# Editing a minibinder against a general stress protein

The target is a general stress protein from Bacillaceae.

Target sequence: MNIQQLQSQKDFEQALETNEQFFLLKHSLTCPISSTAKQAYERFAETTRTPTYILHVQEARDLSQQIANSHDVKHESPQILQFKDHEVVWHTSHWNITPDSLERADDQS

Starting minibinder: NSEESREREELTRMIFAALEDIRKVIELIAEAGVEEEEVEDFRAQRRDGIAFVERMRREGESAEAFLAVYNLALALMGYIRRILEAALERRAQ

Folding the sequences together gives this model.
Amino acid sequence: MNIQQLQSQKDFEQALETNEQFFLLKHSLTCPISSTAKQAYERFAETTRTPTYILHVQEARDLSQQIANSHDVKHESPQILQFKDHEVVWHTSHWNITPDSLERADDQS
Amino acid sequence: NSEESREREELTRMIFAALEDIRKVIELIAEAGVEEEEVEDFRAQRRDGIAFVERMRREGESAEAFLAVYNLALALMGYIRRILEAALERRAQ
């Protein structure tokens, strides 16, 4: 439904506590590749039942880095991370962020 | 259609030419002193773009999809060129 913004580690921890599964977009406010990825993510969010989150890399650098370090996923922007039971079970980046790739990840549960 | 197939082939060539120009501008921003992490991120974006277009060709995507990708490649090139301009202005000071 609506994409929820994470700004802090506390916000992220709350997302982990309230959801068994969710998606997170790491979004760069200034990059055209990231703008296109965000548009695809917005379309995906309109149809999925899975919670959708976003962080803005320029405004949440510490959170973005903590997520990369804690989950051993190289930071990229734009980047989608799918969390299930507190673990990253799928991720993709850049041009590969499409409605189809998001739907396929969502269907795999 | 043979006309749409010809259009996709032409757009493919244009996209790869734009991606080659993107490679050149990335090296220019590296020489101008842009931070290594940012430069490497652009290199990764370009590599992913190449792989994405190759996949579109194999899957038979529409000419409209190829045009959208071409326009995105041009936007990326323009963005990196603005970074280059800013970097060169800083070095001239």
């Amino acid at each position: 439904m609506n994409i929820q913004q994470l700004q802090s580690q506390k916000d992220f921890e709350q997302a982990l506590e309230t959801n068994e599964q969710f998606f997170l977009l790491k979004h760069s406010l200034t990059c055209p590749i990231s703008s296109t990825a965000k548009q695809a993510y917005e379309r995906f969010a309109e149809t999925t039942r899975t919670p959708t989150y976003i962080l803005h890399v320029q405004e949440a650098r510490d959170l973005s880095q903590q997520i990369a370090n804690s989950h051993d996923v190289k930071h990229e922007s734009p980047q989608i991370l799918q969390f299930k039971d507190h673990e990253v079970v799928w991720h993709t980046s850049h041009w590969n962020i499409t409605p189809d790739s998001l739907e396929r990840a969502d269907d795999q549960s | 259609n043979s006309e749409e197939s010809r259009e996709r082939e032409e757009l493919t060539r244009m996209i790869f030419a734009a991606l080659e120009d993107i490679r050149k501008v990335i090296e220019l921003i590296a020489e101008a002193g842009v931070e290594e992490e940012e430069v490497e991120d652009f290199r990764a974006q370009r590599r992913d773009g190449i792989a994405f277009v190759e996949r579109m060709r194999r899957e038979g995507e529409s000419a409209e999809a190829f045009l959208a990708v071409y326009n995105l490649a041009l936007a990326l090139m323009g963005y990196i060129r603005r970074i280059l301009e800013a970097a060169l202005e800083r070095r001239a000071q």

All structures and binding effects described here come from computational prediction, not from experiments.

## Mutant 1

What does Tyr79→Asn do in helix 3 of the binder?

Result: The mutant is predicted to bind far more weakly, so the starting design remains the parent sequence. Tyr79 hydrogen-bonds to the target's Thr30 and rests against Thr30, Cys31 and Pro32. With asparagine, no reliable complex emerges. Asparagine can form hydrogen bonds too, but probably lacks the reach and broad surface of the ring.

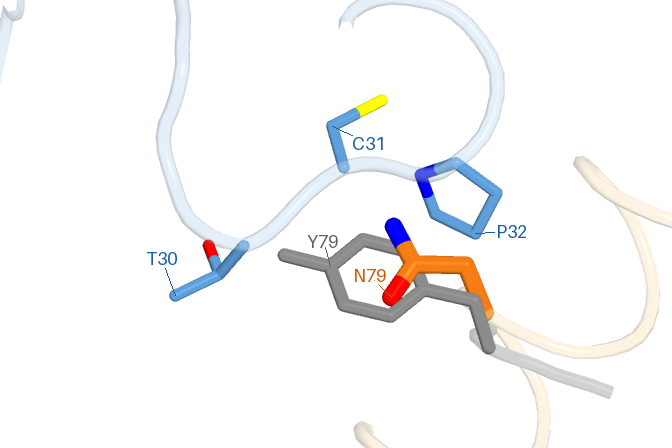
Tyr79→Asn beside Thr30, Cys31 and Pro32, with the old side chain gray, the new one orange and target residues blue. The close-ups each come from a single predicted structure, whose polar contacts are dashed; some don't hold up in repeat predictions, and the text doesn't count them.

## Mutant 2

How does Phe52→Glu, in helix 2, compare with the parent sequence?

Result: It ranks worse and is dropped. Phenylalanine lies against the target's Trp95 and Thr98, whereas glutamate keeps only Trp95. A charged carboxylate is likely a poor substitute for a ring that covers both.

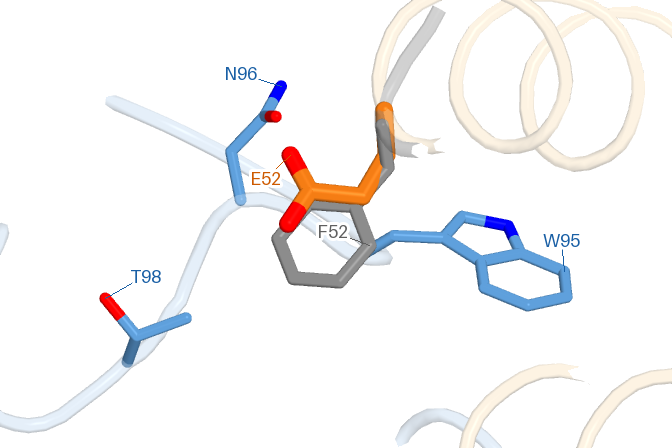
Phe52→Glu with target Trp95, Asn96 and Thr98.

## Mutant 3

What follows from Ala75→Trp in helix 3?

Result: The edit is predicted to destabilize the complex greatly and is discarded. Alanine's methyl group touches the target's Pro32, and the tryptophan mutant cannot be placed with confidence. The likely reason is that a gap suited to a methyl has no room for an indole.

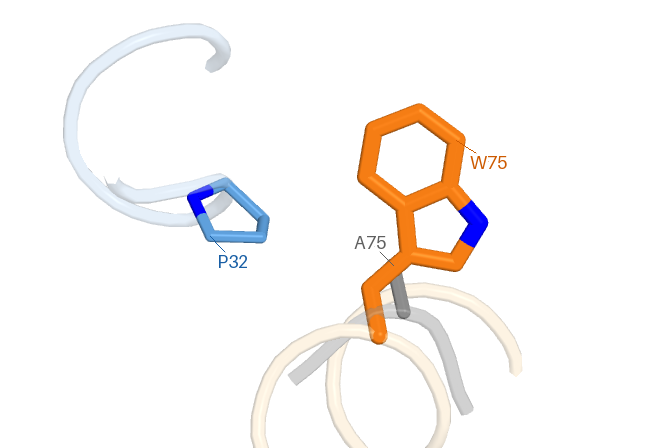
Ala75→Trp next to target Pro32.

## Mutant 4

What happens with Asp48→Phe in helix 2?

Result: Predicted binding is much weaker, and the parent sequence stays. Asp48 sits against the target's His94 and hydrogen-bonds to it. Phenylalanine cannot make that bond and adds bulk, either of which might explain why the binding mode becomes uncertain.

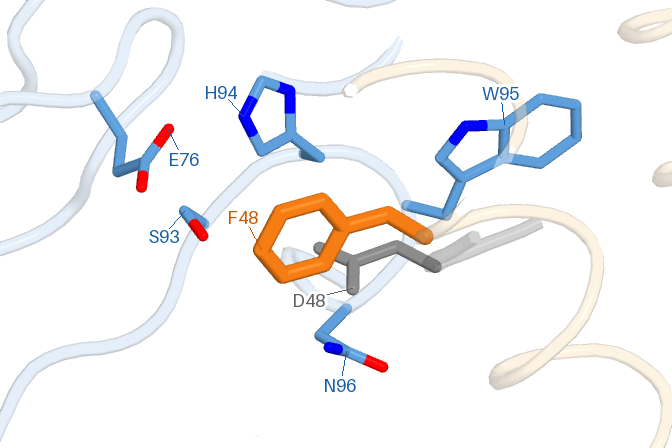
Asp48→Phe with target Glu76, Ser93, His94, Trp95 and Asn96.

## Mutant 5

How does the binder fare with Arg55→Ile + Leu72→Glu, in helices 2 and 3 respectively?

Result: This mutant ranks far worse and is set aside, with no dependable pose. Arg55 has no consistent target contact in the parent sequence, while Leu72 nestles among the target's Pro32, Ile33, Thr36 and Trp95. Burying a charge in that largely nonpolar patch is a plausible cause, though the edits are not tested separately.

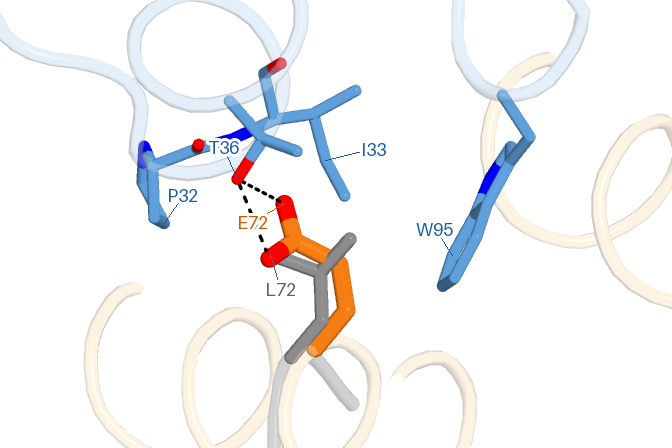
Leu72→Glu among target Pro32, Ile33, Thr36 and Trp95.

## Mutant 6

What comes of Ala44→Arg + Gly49→Tyr, both in helix 2?

Result: The pair is predicted to weaken binding sharply and is not kept. Ala44 only grazes the target's Glu76 and His94, and Gly49 just brushes Trp95. With both enlarged, the model finds no convincing arrangement. Either new side chain may crowd the interface, since light contact need not mean spare room.

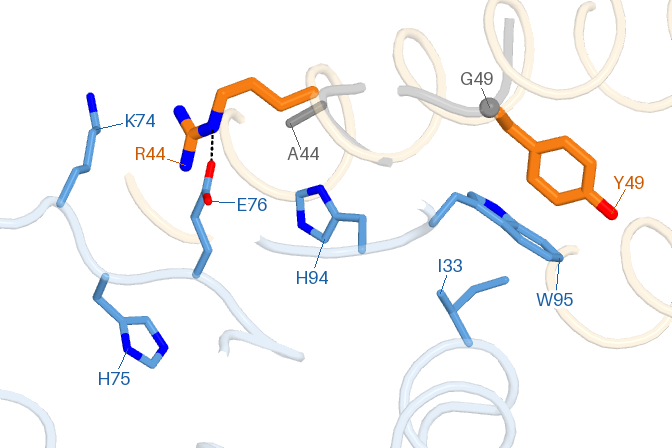
Ala44→Arg + Gly49→Tyr with target Ile33, Lys74, His75, Glu76, His94 and Trp95.

## Mutant 7

How does Leu72→Phe alone affect the complex?

Result: It is predicted to be strongly destabilizing, so leucine stays. No trustworthy pose remains to show contacts with the target's Pro32, Ile33, Thr36 and Trp95. Phenylalanine is also hydrophobic, which suggests that this site selects for size and shape as well.

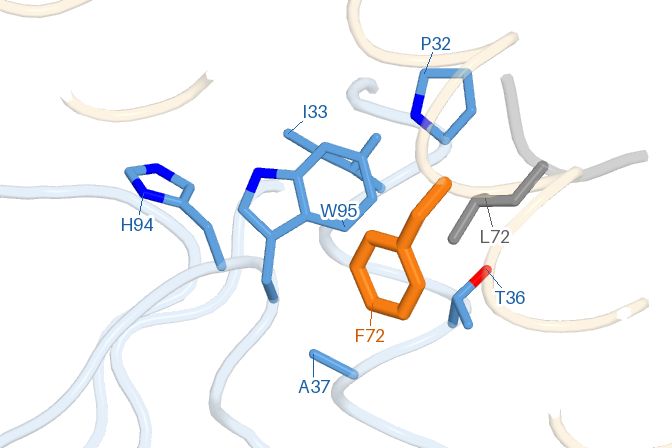
Leu72→Phe with target Pro32, Ile33, Thr36, Ala37, His94 and Trp95.

## Mutant 8

Where does Leu72→Tyr + Tyr79→Arg, both in helix 3, rank?

Result: It ranks far below the parent sequence and is rejected, its placement uncertain. Position 72 again receives a ring, while position 79 trades the ring lying along the target's Thr30, Cys31 and Pro32 for a flexible, charged chain. Either change could be responsible.

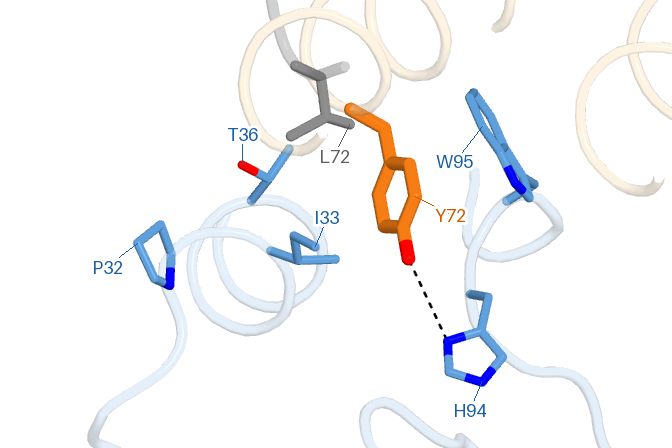
Leu72→Tyr with target Pro32, Ile33, Thr36, His94 and Trp95.

## Mutant 9

What about Leu72→Ile, which swaps one isomer for another?

Result: The mutant is predicted to bind more weakly and is not adopted. Isoleucine keeps the target's Thr36 and Trp95 but loses Pro32 and Ile33. Elsewhere, binder Phe52 gains contact with target Asn96, and binder Asp41 loses its hydrogen bond to target His94. Branching closer to the backbone seems to keep isoleucine from filling the space as leucine does.

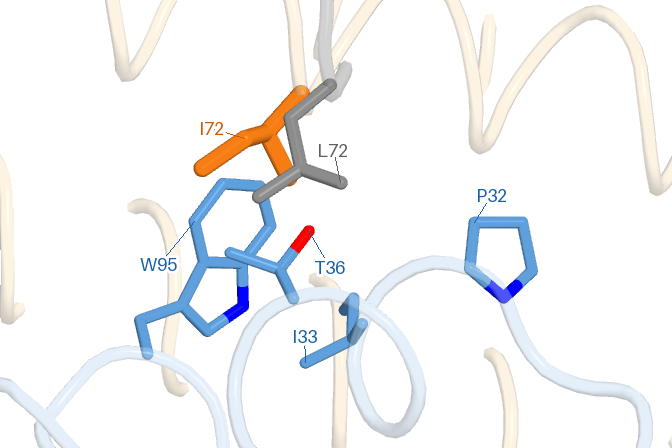
Leu72→Ile among target Pro32, Ile33, Thr36 and Trp95.

## Mutant 10

What is the effect of Leu72→Gln + Leu76→Ile, a turn apart in helix 3?

Result: Much weaker binding is predicted, and both leucines stay. Each touches the target's Ile33 in the parent sequence, but the mutant has no reliable pose. A polar amide at 72 and altered branching at 76 could each disturb this nonpolar cluster.

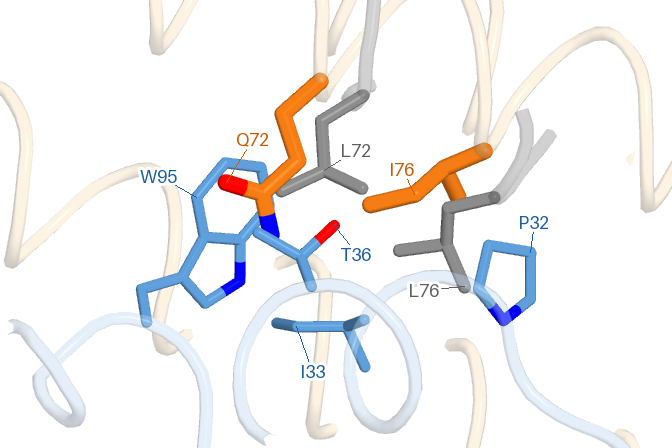
Leu72→Gln + Leu76→Ile with target Pro32, Ile33, Thr36 and Trp95.

## Mutant 11

Back in helix 2, how does Asp48→Leu fare?

Result: It ranks far worse, with an unresolved binding mode, and is discarded. Leucine is closer to aspartate in shape than phenylalanine is, yet neither can hydrogen-bond to the target's His94. Together, the two mutants point to lost polarity more than to added bulk.

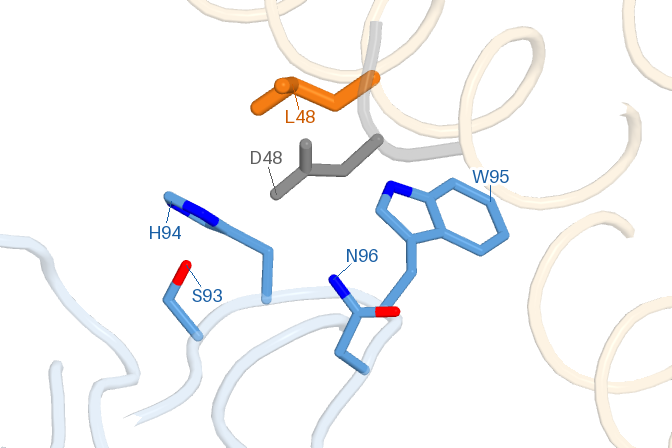
Asp48→Leu with target Ser93, His94, Trp95 and Asn96.

## Mutant 12

What does Phe52→Leu do to predicted binding?

Result: The mutant is predicted to bind more weakly, so phenylalanine stays. Like glutamate, leucine reaches the target's Trp95 but misses Thr98, and binder Leu72 also loses touch with target Pro32. Being nonpolar is apparently insufficient here, and the ring's span seems to matter.

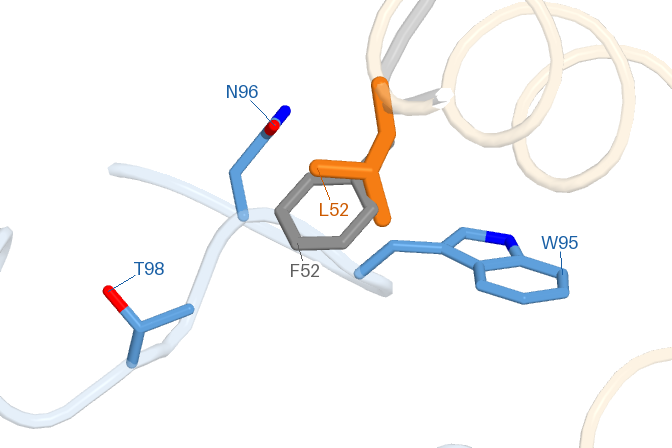
Phe52→Leu with target Trp95, Asn96 and Thr98.

## Mutant 13

How does Ala44→Leu + Phe52→Met, both in helix 2, compare?

Result: The mutant ranks worse and is dropped. Position 44 stays marginal, skimming the target's Lys74 and His94 instead of Glu76 and His94. Met52 touches Trp95 but not Thr98, and binder Leu72 again loses target Pro32. This echoes the previous mutant, although Leu44 may contribute.

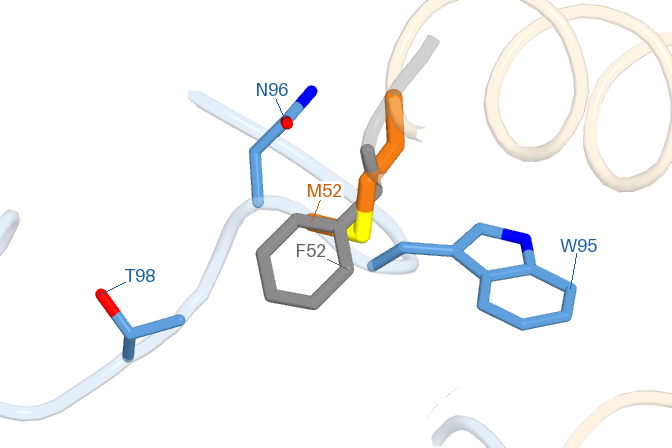
Phe52→Met with target Trp95, Asn96 and Thr98.

## Mutant 14

What happens with Gln45→Arg + Leu76→Met, in helices 2 and 3 respectively?

Result: The edits are predicted to destabilize the complex severely and are not kept. Gln45 leans on the target's His94 and makes a backbone hydrogen bond with Trp95, while Leu76 meets Ile33. The mutant gives no credible pose. Arginine's charge and length may fit badly, but Met76 cannot be ruled out.

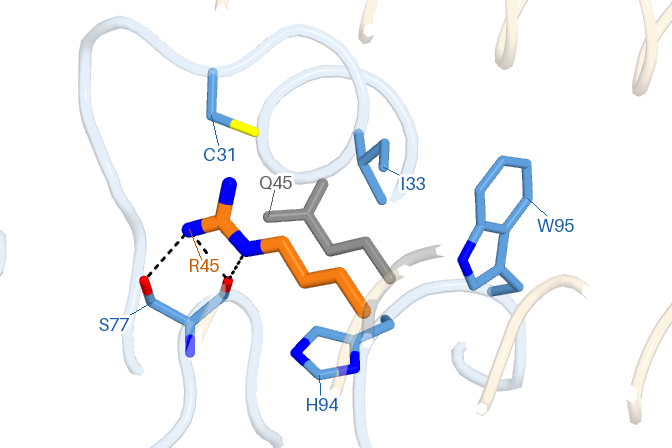
Gln45→Arg with target Cys31, Ile33, Ser77, His94 and Trp95.

## Mutant 15

And what does Gln45→Met do?

Result: The mutant is predicted to bind far more tightly and becomes the parent sequence. Methionine retains the contact with the target's His94 and the backbone hydrogen bond with Trp95, and it adds contacts with Cys31 and Ile33. Similar to glutamine in length but nonpolar, it probably settles more comfortably against these hydrophobic side chains.

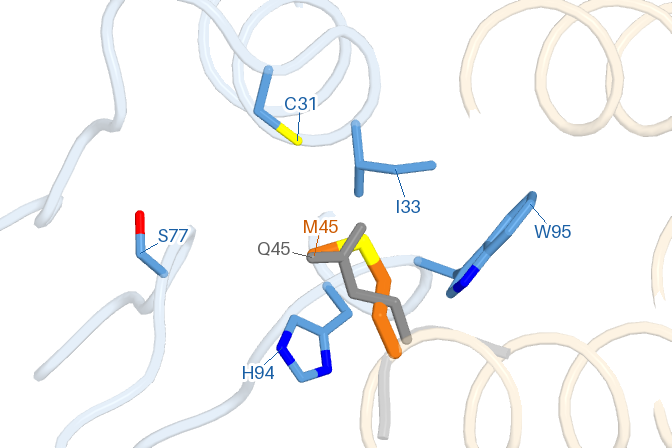
Gln45→Met with target Cys31, Ile33, Ser77, His94 and Trp95.

## Mutant 16

With Met45 in place, what comes of Asp41→Asn + Ala86→Gly, in helices 2 and 3 respectively?

Result: The mutant ranks better, and both edits enter the parent sequence. In the Met45 design, Asp41 makes only glancing contact with the target's His94. Asn41 hydrogen-bonds to His94 and to both the side chain and backbone of Ser77, perhaps because an amide can donate as well as accept. Position 86 has no lasting target contact before or after. Asn41 is thus the likelier contributor, but no mutant isolates it.

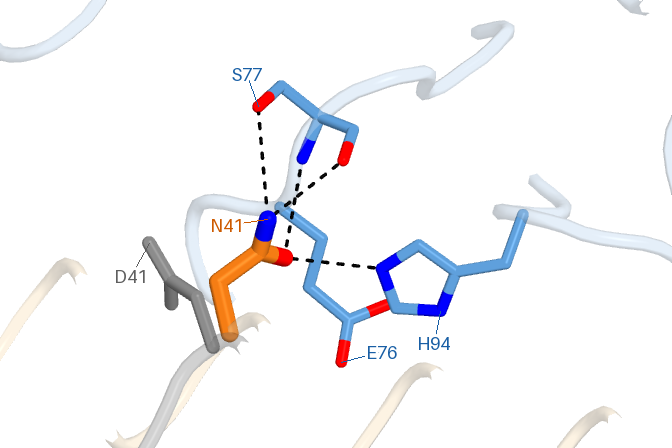
Asp41→Asn with target Glu76, Ser77 and His94.

## Mutant 17

How does this parent sequence respond to Met45→Leu + Leu72→Ile?

Result: Predicted binding is far weaker, and neither edit is kept. Leu45 touches the target's Ile33, His94 and Trp95 and keeps the backbone bond, but misses Cys31. Ile72 again loses Pro32 and Ile33. Binder Asn41 also gives up a hydrogen bond to target Ser77, binder Phe52 loses Thr98, and binder Leu76 loses Ile33. Since Ile72 alone ranked worse earlier, Leu45's share is unclear.

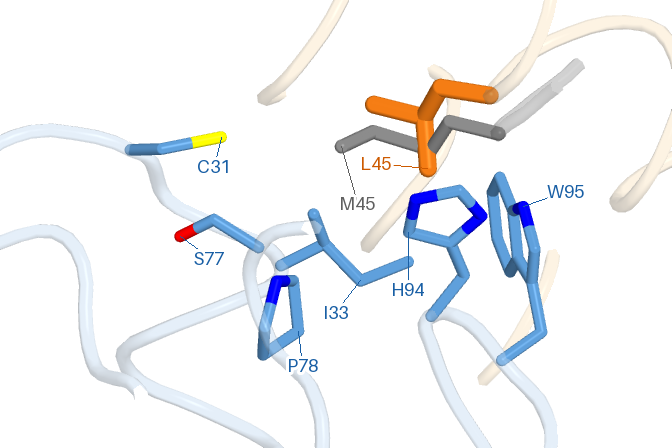
Met45→Leu with target Cys31, Ile33, Ser77, Pro78, His94 and Trp95.

## Mutant 18

What does Met45→Gln, which restores the original residue, do alongside Asn41 and Gly86?

Result: It ranks far worse, so methionine stays. Glutamine touches the target's Ile33 and His94, keeps the backbone bond with Trp95 and adds a hydrogen bond to Ser77's backbone. However, the Cys31 contact disappears, as does a salt bridge between binder Glu40 and target Lys74. The new hydrogen bond apparently cannot make up for methionine's nonpolar fit.

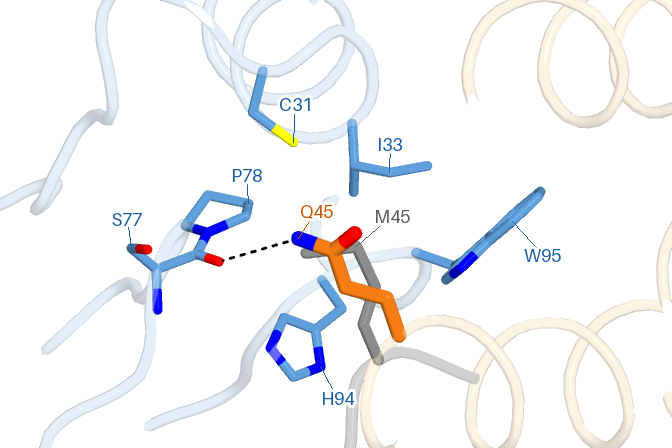
Met45→Gln with target Cys31, Ile33, Ser77, Pro78, His94 and Trp95.

## The final design

The best design is mutant 16, which carries Asp41→Asn + Gln45→Met + Ala86→Gly. It ranks far better than the start, and its interface is predicted with confidence.

Final sequence: NSEESREREELTRMIFAALEDIRKVIELIAEAGVEEEEVENFRAMRRDGIAFVERMRREGESAEAFLAVYNLALALMGYIRRILEGALERRAQ

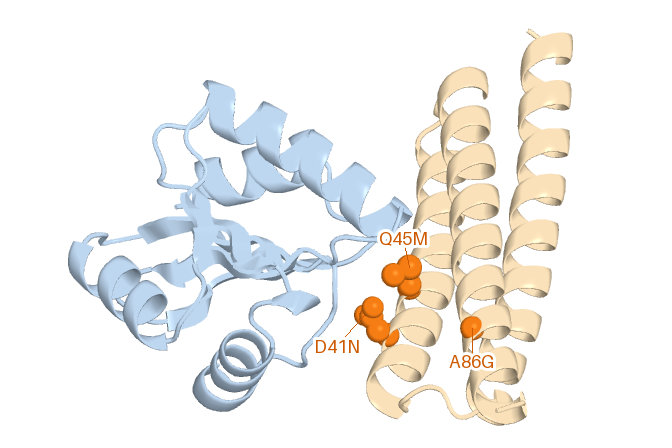
The final complex, with the target pale blue, the binder pale orange and side chains that differ from the start as orange spheres.

## What this target wants from a binder

The predictions favor closely fitted nonpolar side chains around the target's Cys31, Pro32, Ile33 and Trp95. On binder helix 2, that means flexible methionine at 45, reaching Cys31, and phenylalanine at 52, spanning Trp95 and Thr98. On helix 3, it means leucine at 72, a small residue at 75 and tyrosine at 79. Binder Val69 and Leu76 complete this surface, though neither is tested alone.

Around the target's His94 and Ser77, the predictions favor hydrogen-bonding partners: aspartate at 48 and probably asparagine at 41. At the edges of the final model, binder Glu40 pairs with target Lys74, and binder Arg55 hydrogen-bonds to target Asn96. Binder Arg47 and Asp48 sit near like charges, the target's Lys74 and Glu76 respectively, at an unknown cost.

The predictions argue against hydrophobic residues at 48, replacing the rings at 52 and 79, bulk at 75, and enlarging 44 and 49 together. At 72, even leucine's isomer is predicted to bind more weakly.